# Fitting a nanobody to a strand of a phage protein

An exposed protein strand poses a double chemical problem: its backbone offers hydrogen bonds, while its side chains mix charged, polar and greasy groups that a partner must accommodate. Here the strand belongs to a coil-containing protein from an unclassified Caudoviricetes phage, and the binder is a nanobody. All structures and binding changes below are computed, and none has been checked by experiment.

Target sequence: MSKDYKITTNIPHFNLTRFSGGISKGVCLNITKYVSYYESHGLRLTYKEVLQLKESMINFLRNNKGSEEACYQLEKGFTLETKHVKTLITDLHIYLNDPIHK

Starting nanobody: QVKLQQSGGGLVQPGGSLRLSCAASESIGSGDTMGWYRQAPGNQRELVATIARDGSTNYADSVKGRFTISRDNAKNTVYLQMNNLEPGDTAVYYCNLQKWRSPRWYYQYWGQGTQVTVSS

The predicted pose of the binder on its target:
């Protein structure tokens, strides 16, 4: 697996891609948010870091009792609305169960 | 805020050559990477080539042996020499800069895009 592949997501302005190589020698997930046409912010996550992120987001939903007004912070200046946290959890679950990780 | 200014591109016959340029408004730091992506209508934006500050390069399989990425350190400019162009190379080409803030957190900047059309 030597190429980046986009993973479909319904989160506005977000792009999820997977690839192998680079800083991590295994398969990694890029989570990218477009700030403008010319600028985006991104996280590049190992499998273990994706697991940790999914768990953190589930805990966020639990601690906020499903409030749609709360926002989850992926990184400094890189946030998600609660409805999109729910969506991303689903996207990450699919990613984590992809046979490519075997 | 980094700005990327692209130049080059255009219409060329199959088998022809083009050279793209991209000048960054800031110098490339250690670990930062510049590169080229392309997007044809109806397709996702795909990686073409990257070059690190130290000159290390990486190419998509579809362009190896035909495209060469290079840089001019004095001008903070990256180039893409595209030889033996095929109709499948037709796309808008985008310059890209990735600047890393931590082992996993990065900012990404894009040029305005330039059209490359390979047609007789």
């Amino acid at each position: 697996m030597s190429k980046d592949y986009k993973i479909t997501t319904n989160i506005p302005h977000f792009n999820l891609t997977r690839f192998s190589g680079g800083i991590s020698k295994g398969v990694c997930l890029n989570i990218t948010k477009y700030v403008s046409y010319y600028e985006s912010h991104g996280l590049r996550l190992t499998y273990k870091e994706v697991l940790q992120l999914k768990e953190s987001m589930i805990n966020f939903l639990r601690n906020n009792k499903g409030s749609e007004e709360a926002c989850y912070q992926l990184e400094k200046g890189f946030t998600l609305e609660t409805k999109h946290v729910k969506t991303l959890i689903t996207d990450l679950h699919i990613y984590l169960n992809d046979p490519i990780h075997k | 805020q980094v700005k990327l200014q692209q130049s080059g591109g255009g219409l060329v016959q199959p088998g022809g050559s083009l050279r793209l340029s991209c000048a960054a408004s800031e110098s490339i730091g250690s670990g930062d990477t510049m590169g080229w992506y392309r997007q044809a209508p109806g397709n996702q934006r795909e990686l073409v080539a990257t070059i690190a500050r130290d000159g290390s390069t990486n190419y998509a399989d579809s362009v190896k042996g035909r495209f060469t990425i290079s840089r001019d350190n004095a001008k903070n400019t990256v180039y893409l020499q595209m030889n033996n162009l095929e109709p499948g190379d037709t796309a808008v080409y985008y310059c890209n800069l990735q600047k890393w803030r931590s082992p996993r957190w990065y900012y990404q900047y894009w040029g305005q895009g330039t059209q490359v059309t390979v047609s007789s």

Numbering runs sequentially along each chain, without an antibody scheme. The nanobody's CDR3 loop and adjoining framework pair with the backbone of target Tyr38, Ser40, Gly42 and Arg44. Each design alters the best design so far, initially the starting nanobody, and is compared with it.

## The CDR3 strand

Binder Tyr106 hydrogen-bonds to target Thr32 and rests on Gly42 and Leu43, while binder Tyr107 touches target His41. Does Y106F/Y107I make the nanobody less sticky?

No, it is predicted to be stickier, and both swaps are kept. Phe106 gives up the hydroxyl's bond but adds packing on target Asn30, Thr32 and Arg44, and Ile107 reaches target Glu39 as well as His41. This may outweigh the contacts that binder Trp105 loses, though neither swap can be credited alone.

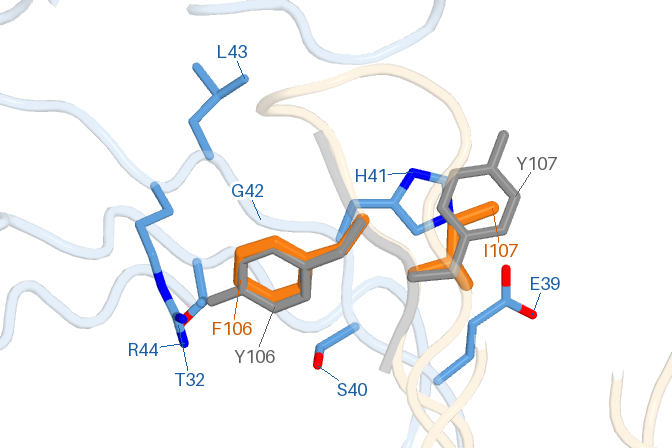
Y106F/Y107I near target Thr32 and Glu39 to Arg44, with old side chains gray, new ones orange and target residues blue. These views use one predicted model apiece and draw its polar contacts as dashes; a bond that most other predictions lack is treated as absent in the text.

Binder Gln108 hydrogen-bonds to target Ser40 through both backbone and side chain. Is Q108Y affinity-enhancing, affinity-reducing or neutral?

Neutral, by prediction, so Gln108 stays. Tyrosine keeps the backbone bond and lies against target Thr32 and Ser40, perhaps an even trade for the side-chain bond.

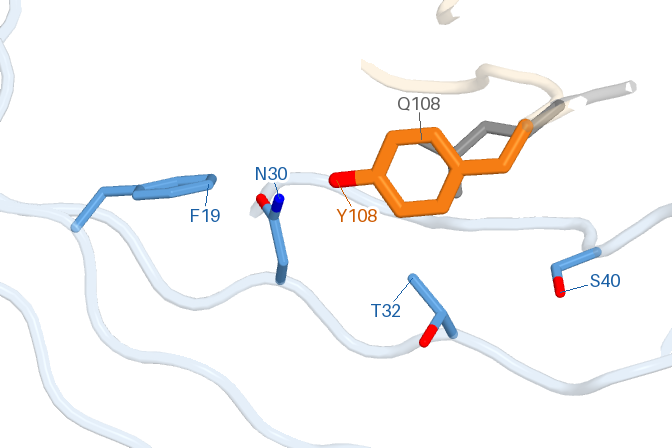
Q108Y with target Phe19, Asn30, Thr32 and Ser40.

Binder Trp105 touches target Leu43 and Glu75, and Phe106 covers target Asn30, Thr32 and Gly42 to Arg44. Does W105N/F106N hurt binding?

Yes, predicted binding suffers badly. Asn105 retains only target Leu43, and Asn106 hydrogen-bonds to the Gly42 backbone without the ring's packing. Small amides probably cannot replace so much buried aromatic surface.

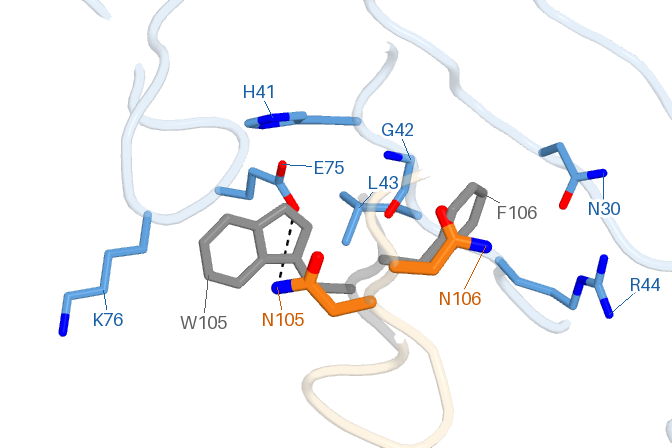
W105N/F106N with target Asn30, His41 to Arg44, and Glu75.

What happens to affinity when F106L replaces only the ring spanning target Asn30, Thr32 and Gly42 to Arg44?

Predicted affinity falls. Leucine keeps the backbone bond to target Gly42 but packs only on Arg44. In this setting, a smaller, branched side chain seems to cover the patch less well than a flat ring.

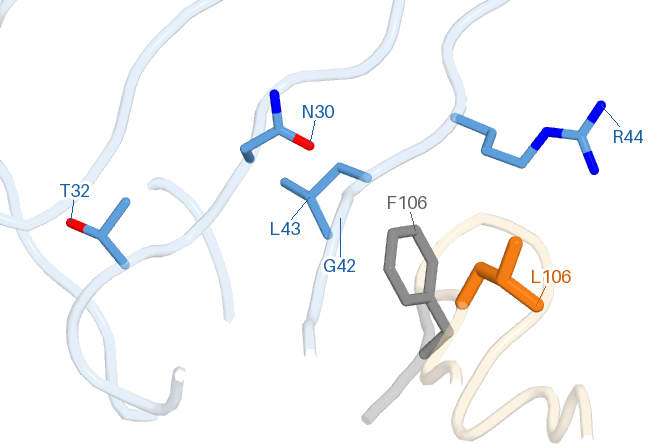
F106L with target Asn30, Thr32 and Gly42 to Arg44.

Binder Phe106 lies over target Gly42 and its neighbours, and Ile107 touches target Glu39 and His41. In which direction does F106N/I107L move binding?

Steeply downward, in the prediction. The complex cannot be modelled reliably, so no new contacts can be read. Losing the ring is a plausible cause, but the swaps are not separated.

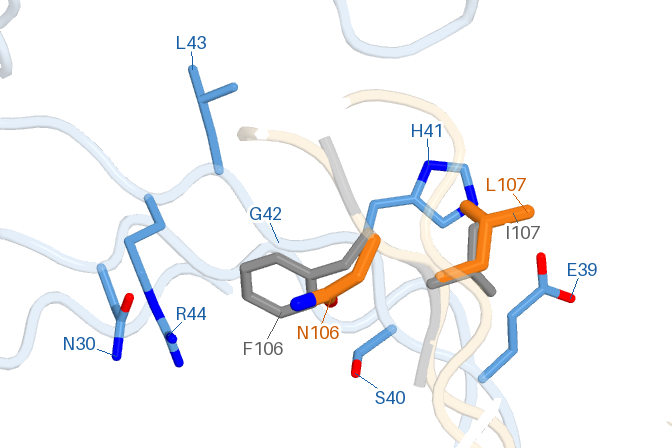
F106N/I107L with target Asn30 and Glu39 to Arg44.

How should F106L/I107L, which replaces the same two residues over target Glu39 to Arg44, rank against the best design so far?

Far below it in predicted binding. Leu106 keeps only its backbone bond, Leu107 loses target Glu39, and binder Trp100 leaves target Arg44. The drop exceeds that of F106L alone, so Leu107 appears to add harm here, perhaps because isoleucine's branching near the backbone better suits a strand.

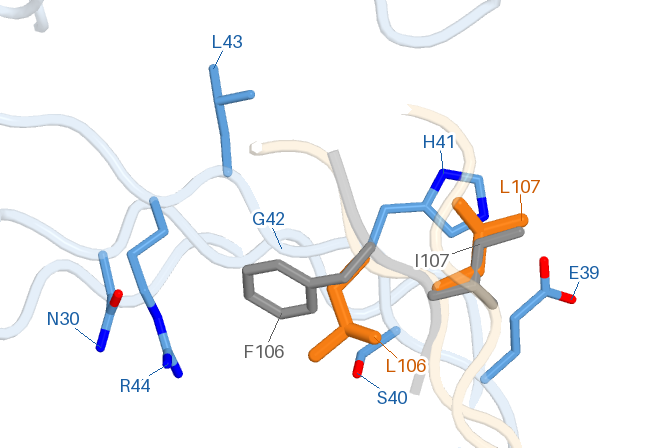
F106L/I107L with target Asn30 and Glu39 to Arg44.

Binder Tyr109 leans on target Glu39, along the strand from where Phe106 covers target Gly42. Is the F106L/Y109Q design less sticky?

Yes, it is predicted to be less sticky. Gln109 still touches target Glu39, while Leu106 makes only its backbone bond. F106L alone gives a similar decline, so Y109Q shows no clear effect of its own.

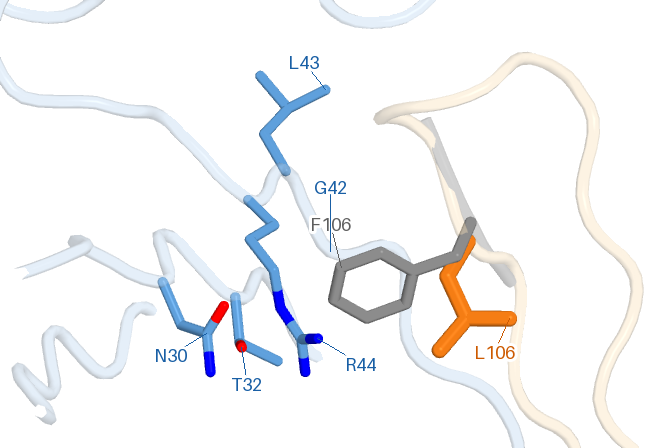
The F106L swap with target Asn30, Thr32 and Gly42 to Arg44.

## The CDR3 tip and its neighbours

Binder Trp105 sits against target Leu43 and Glu75. How would you categorise the effect of W105F on affinity?

It is predicted to enhance affinity, and Phe105 is carried forward. The smaller ring keeps both partners and adds target His41, Gly42 and Phe78, suggesting that it settles more snugly between these strands. The gain comes even though binder Gln108 loses its side-chain bond to target Ser40.

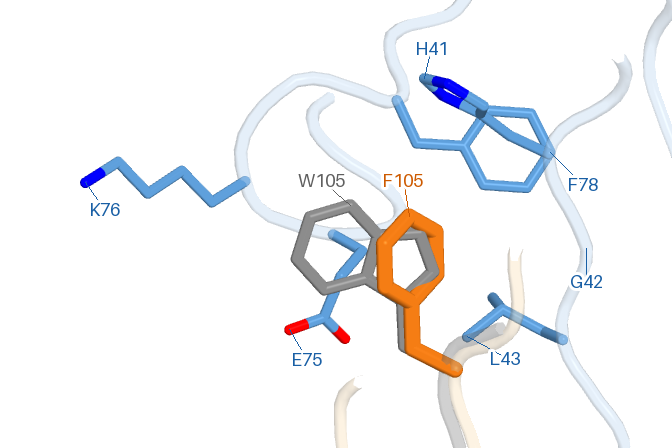
W105F with target His41 to Leu43, Glu75 and Phe78.

Binder Ala52, in CDR2, has no lasting contact with the target, whereas Phe106 reaches from target Asn30 and Thr32 to Arg44. Does A52T/F106Y harm binding?

Yes, modelled binding weakens. Thr52 also stays clear of the target, and Tyr106 packs only on target Gly42 and Leu43. The added hydroxyl may shift the ring, although an indirect effect of Thr52 cannot be excluded.

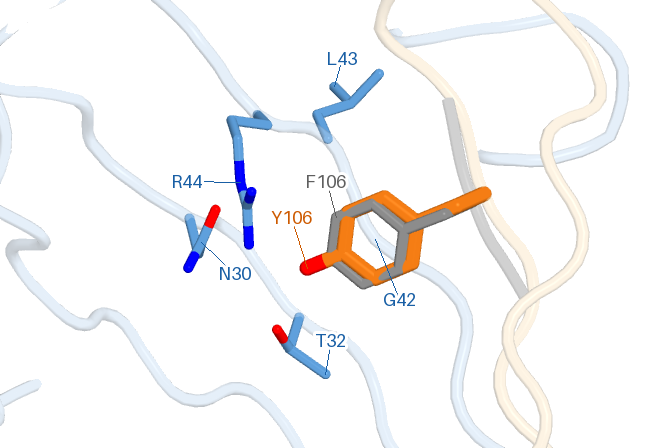
The F106Y swap with target Asn30, Thr32 and Gly42 to Arg44.

Binder Ile107 touches target Glu39 and His41, and Gln108 pairs with the backbone of target Ser40. What does I107T/Q108N do to affinity?

Computed affinity drops. Thr107 and Asn108 gain hydrogen bonds to target His41 and Ser40 respectively, but binder Trp110 loses its contacts with target Glu39 and Ser40, and binder Gln112 its bond to target Tyr37. The new bonds may come at the cost of the fit farther along the strand.

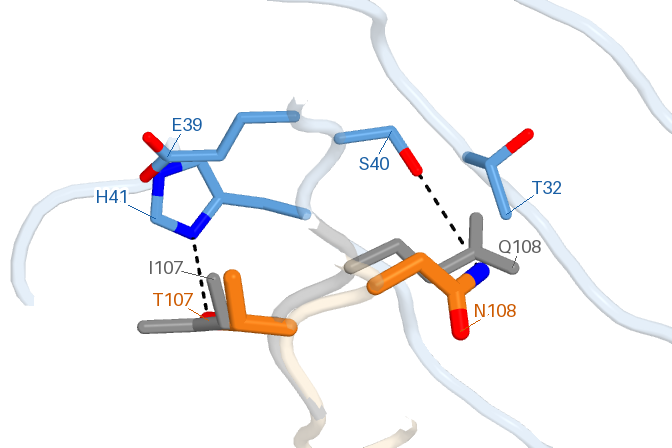
I107T/Q108N with target Thr32 and Glu39 to His41.

Binder Arg104 lies on target Leu43 and Leu45 and pairs with the backbone of target Arg44. Which way does binding go with R104G?

Downward, according to the prediction. The backbone bond survives, but the side-chain packing goes and binder Phe105 slips off target Phe78. Glycine's flexibility may loosen the loop that positions the neighbouring ring.

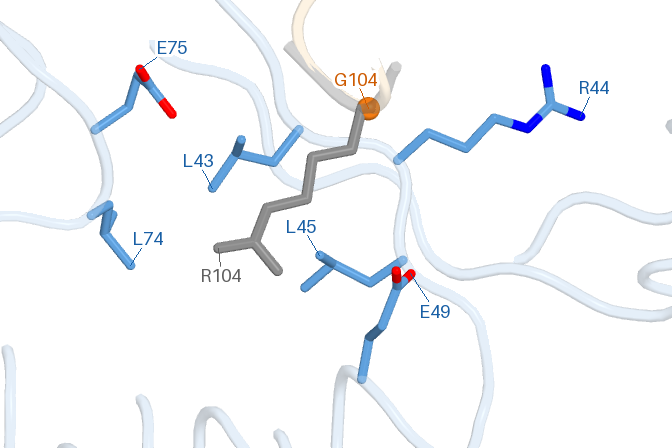
R104G with target Leu43 to Leu45, Leu74 and Glu75.

Binder Phe105 nestles among target His41, Gly42, Leu43, Glu75 and Phe78. Where does F105V rank against the best design so far?

Below it in predicted binding. Valine touches only target Leu43 and Glu75. Although nonpolar, it is probably too short to fill this space.

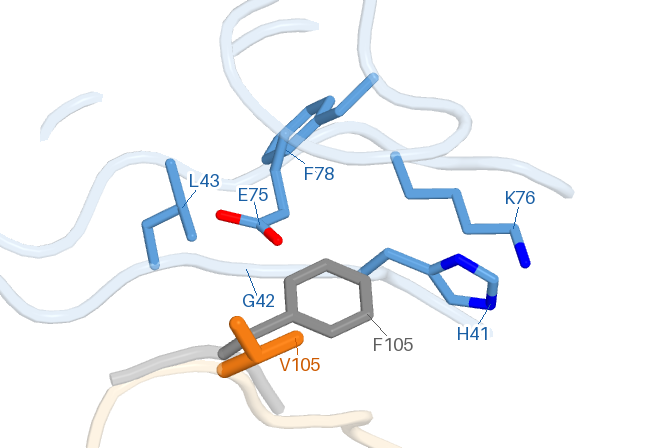
F105V with target His41 to Leu43, Glu75 and Phe78.

With Phe105 in that same space and Ile107 on target Glu39 and His41, does F105S/I107T reduce stickiness?

Yes, the modelled nanobody is less sticky. Ser105 touches only target Glu75, while Thr107 keeps isoleucine's partners. The contacts point toward the missing ring, though the design does not isolate it.

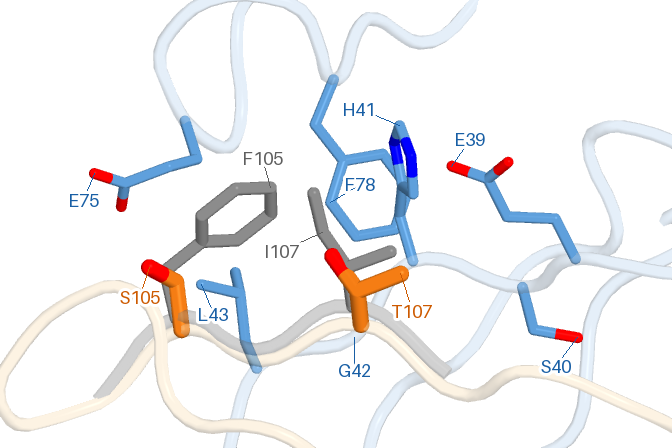
F105S/I107T with target Glu39 to Leu43, Glu75 and Phe78.

Binder Phe106 still covers target Asn30, Thr32 and Gly42 to Arg44. Now that its neighbour is Phe105, is F106L enhancing, reducing or neutral?

About neutral in the prediction, and Phe106 stays. Leucine keeps only the backbone bond, and binder Trp100 and Phe105 lose target Arg44 and Leu43 respectively. These contacts do not explain the tolerance, but the cost of this swap seems to depend on its surroundings.

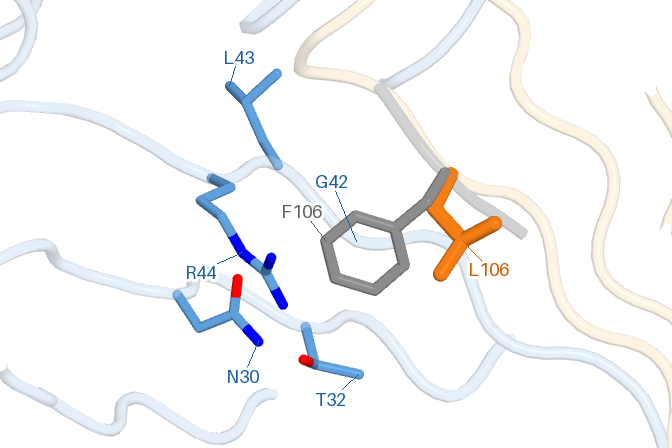
F106L with target Asn30, Thr32 and Gly42 to Arg44.

## CDR2 and the flanks of the strand

Neither binder Thr50, in CDR2, nor Gln98, in CDR3, makes a persistent contact with the target. Does T50P/Q98E hurt binding?

No, it is predicted to help, and both swaps are kept. Glu98 forms a salt bridge with target Arg44. Pro50 meets target Met1, Gly22 and Ile23, and binder Leu47 gains target Met1, Phe19 and Gly21, while Phe106 lets go of target Asn30. The charge pairing, the added nonpolar patch or both could explain the gain.

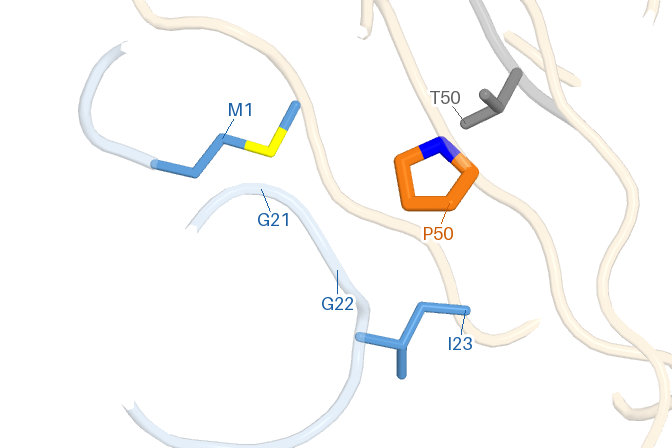
The T50P swap with target Met1 and Gly21 to Ile23.

Binder Phe105 contacts target His41 to Leu43, Glu75 and Phe78, and Phe106 contacts target Thr32 and Gly42 to Arg44. What happens to affinity when F105W/F106Y restores the starting rings?

Predicted affinity falls. Trp105 loses target His41, Gly42 and Phe78, Tyr106 loses target Thr32, and binder Trp110 also sheds contacts. Together, the larger and more polar rings seem to seat less well.

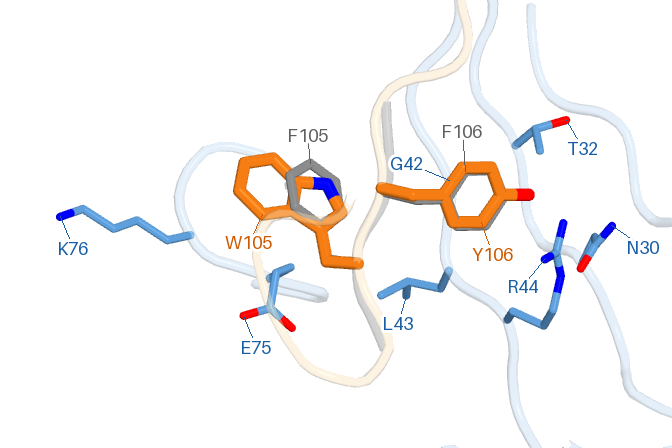
F105W/F106Y with target Asn30, Thr32, Gly42 to Arg44, and Glu75.

Binder Arg104 now has a salt bridge with target Glu75, besides touching Leu43 and Leu45 and pairing with the Arg44 backbone. In which direction does R104S shift binding?

No clear shift is predicted, so Arg104 stays. Serine keeps only the backbone bond, suggesting that arginine's side-chain contacts add little here. The earlier glycine penalty may therefore reflect flexibility, although the surrounding design has changed.

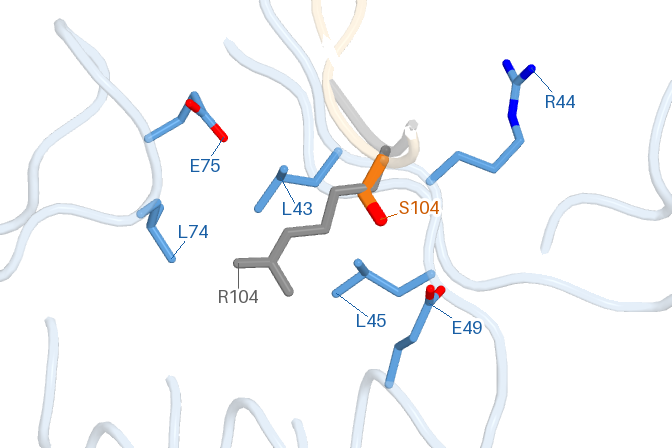
R104S with target Leu43 to Leu45, Leu74 and Glu75.

Binder Ile107 rests on target Glu39 and His41. How does I107E rank against the best design so far?

Roughly level in predicted binding, and Ile107 stays. Glutamate still touches target His41 but brings a like charge near Glu39, and binder Trp110 loses contacts. The lack of a penalty is unexplained, though water might screen the repulsion.

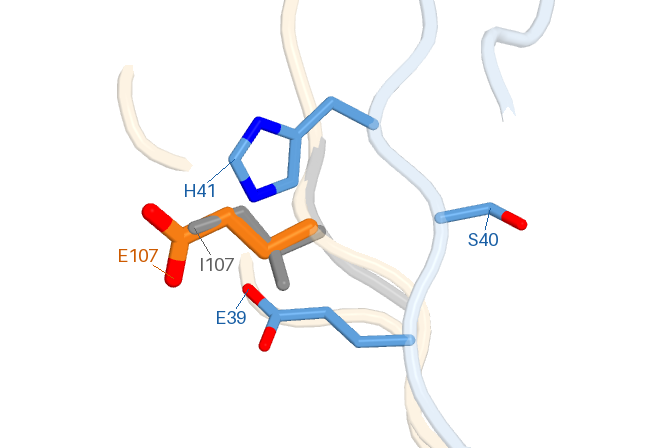
I107E with target Glu39, Ser40 and His41.

## The whole interface

The best design overall carries T50P/Q98E/W105F/Y106F/Y107I. It is predicted to bind far better than the starting nanobody, and its interface is modelled with confidence.

Final sequence: QVKLQQSGGGLVQPGGSLRLSCAASESIGSGDTMGWYRQAPGNQRELVAPIARDGSTNYADSVKGRFTISRDNAKNTVYLQMNNLEPGDTAVYYCNLEKWRSPRFFIQYWGQGTQVTVSS

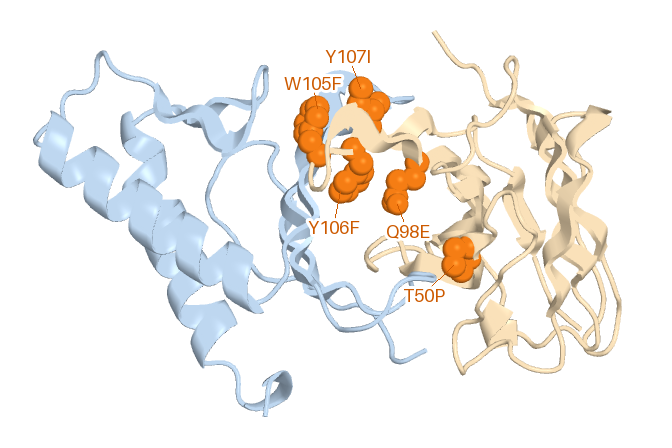
The final complex, with the target pale blue, the binder pale orange and side chains that differ from the start as orange spheres.

The predictions favor a binder that pairs its backbone with target Tyr38, Ser40, Gly42 and Arg44 and places two phenylalanines along that strand. Phe105 fits among target His41, Leu43 and Phe78, where valine and tryptophan fare worse. Phe106 covers target Thr32 and Gly42 to Arg44, with leucine tolerated in only one setting. Binder Trp110 adds packing on target Tyr34, Tyr38 and Glu39. The predictions also favor, as a pair, Glu98 facing target Arg44 and Pro50 against target Met1 and Ile23.

Binder positions 104, 107 and 108 look more permissive, accepting serine, glutamate and tyrosine respectively without predicted gain. The modelled results argue against glycine at 104, leucines at both 106 and 107, and designs that put small polar residues at 105 or 106 or tyrosine at 106. Extra hydrogen bonds do not appear to compensate for lost packing.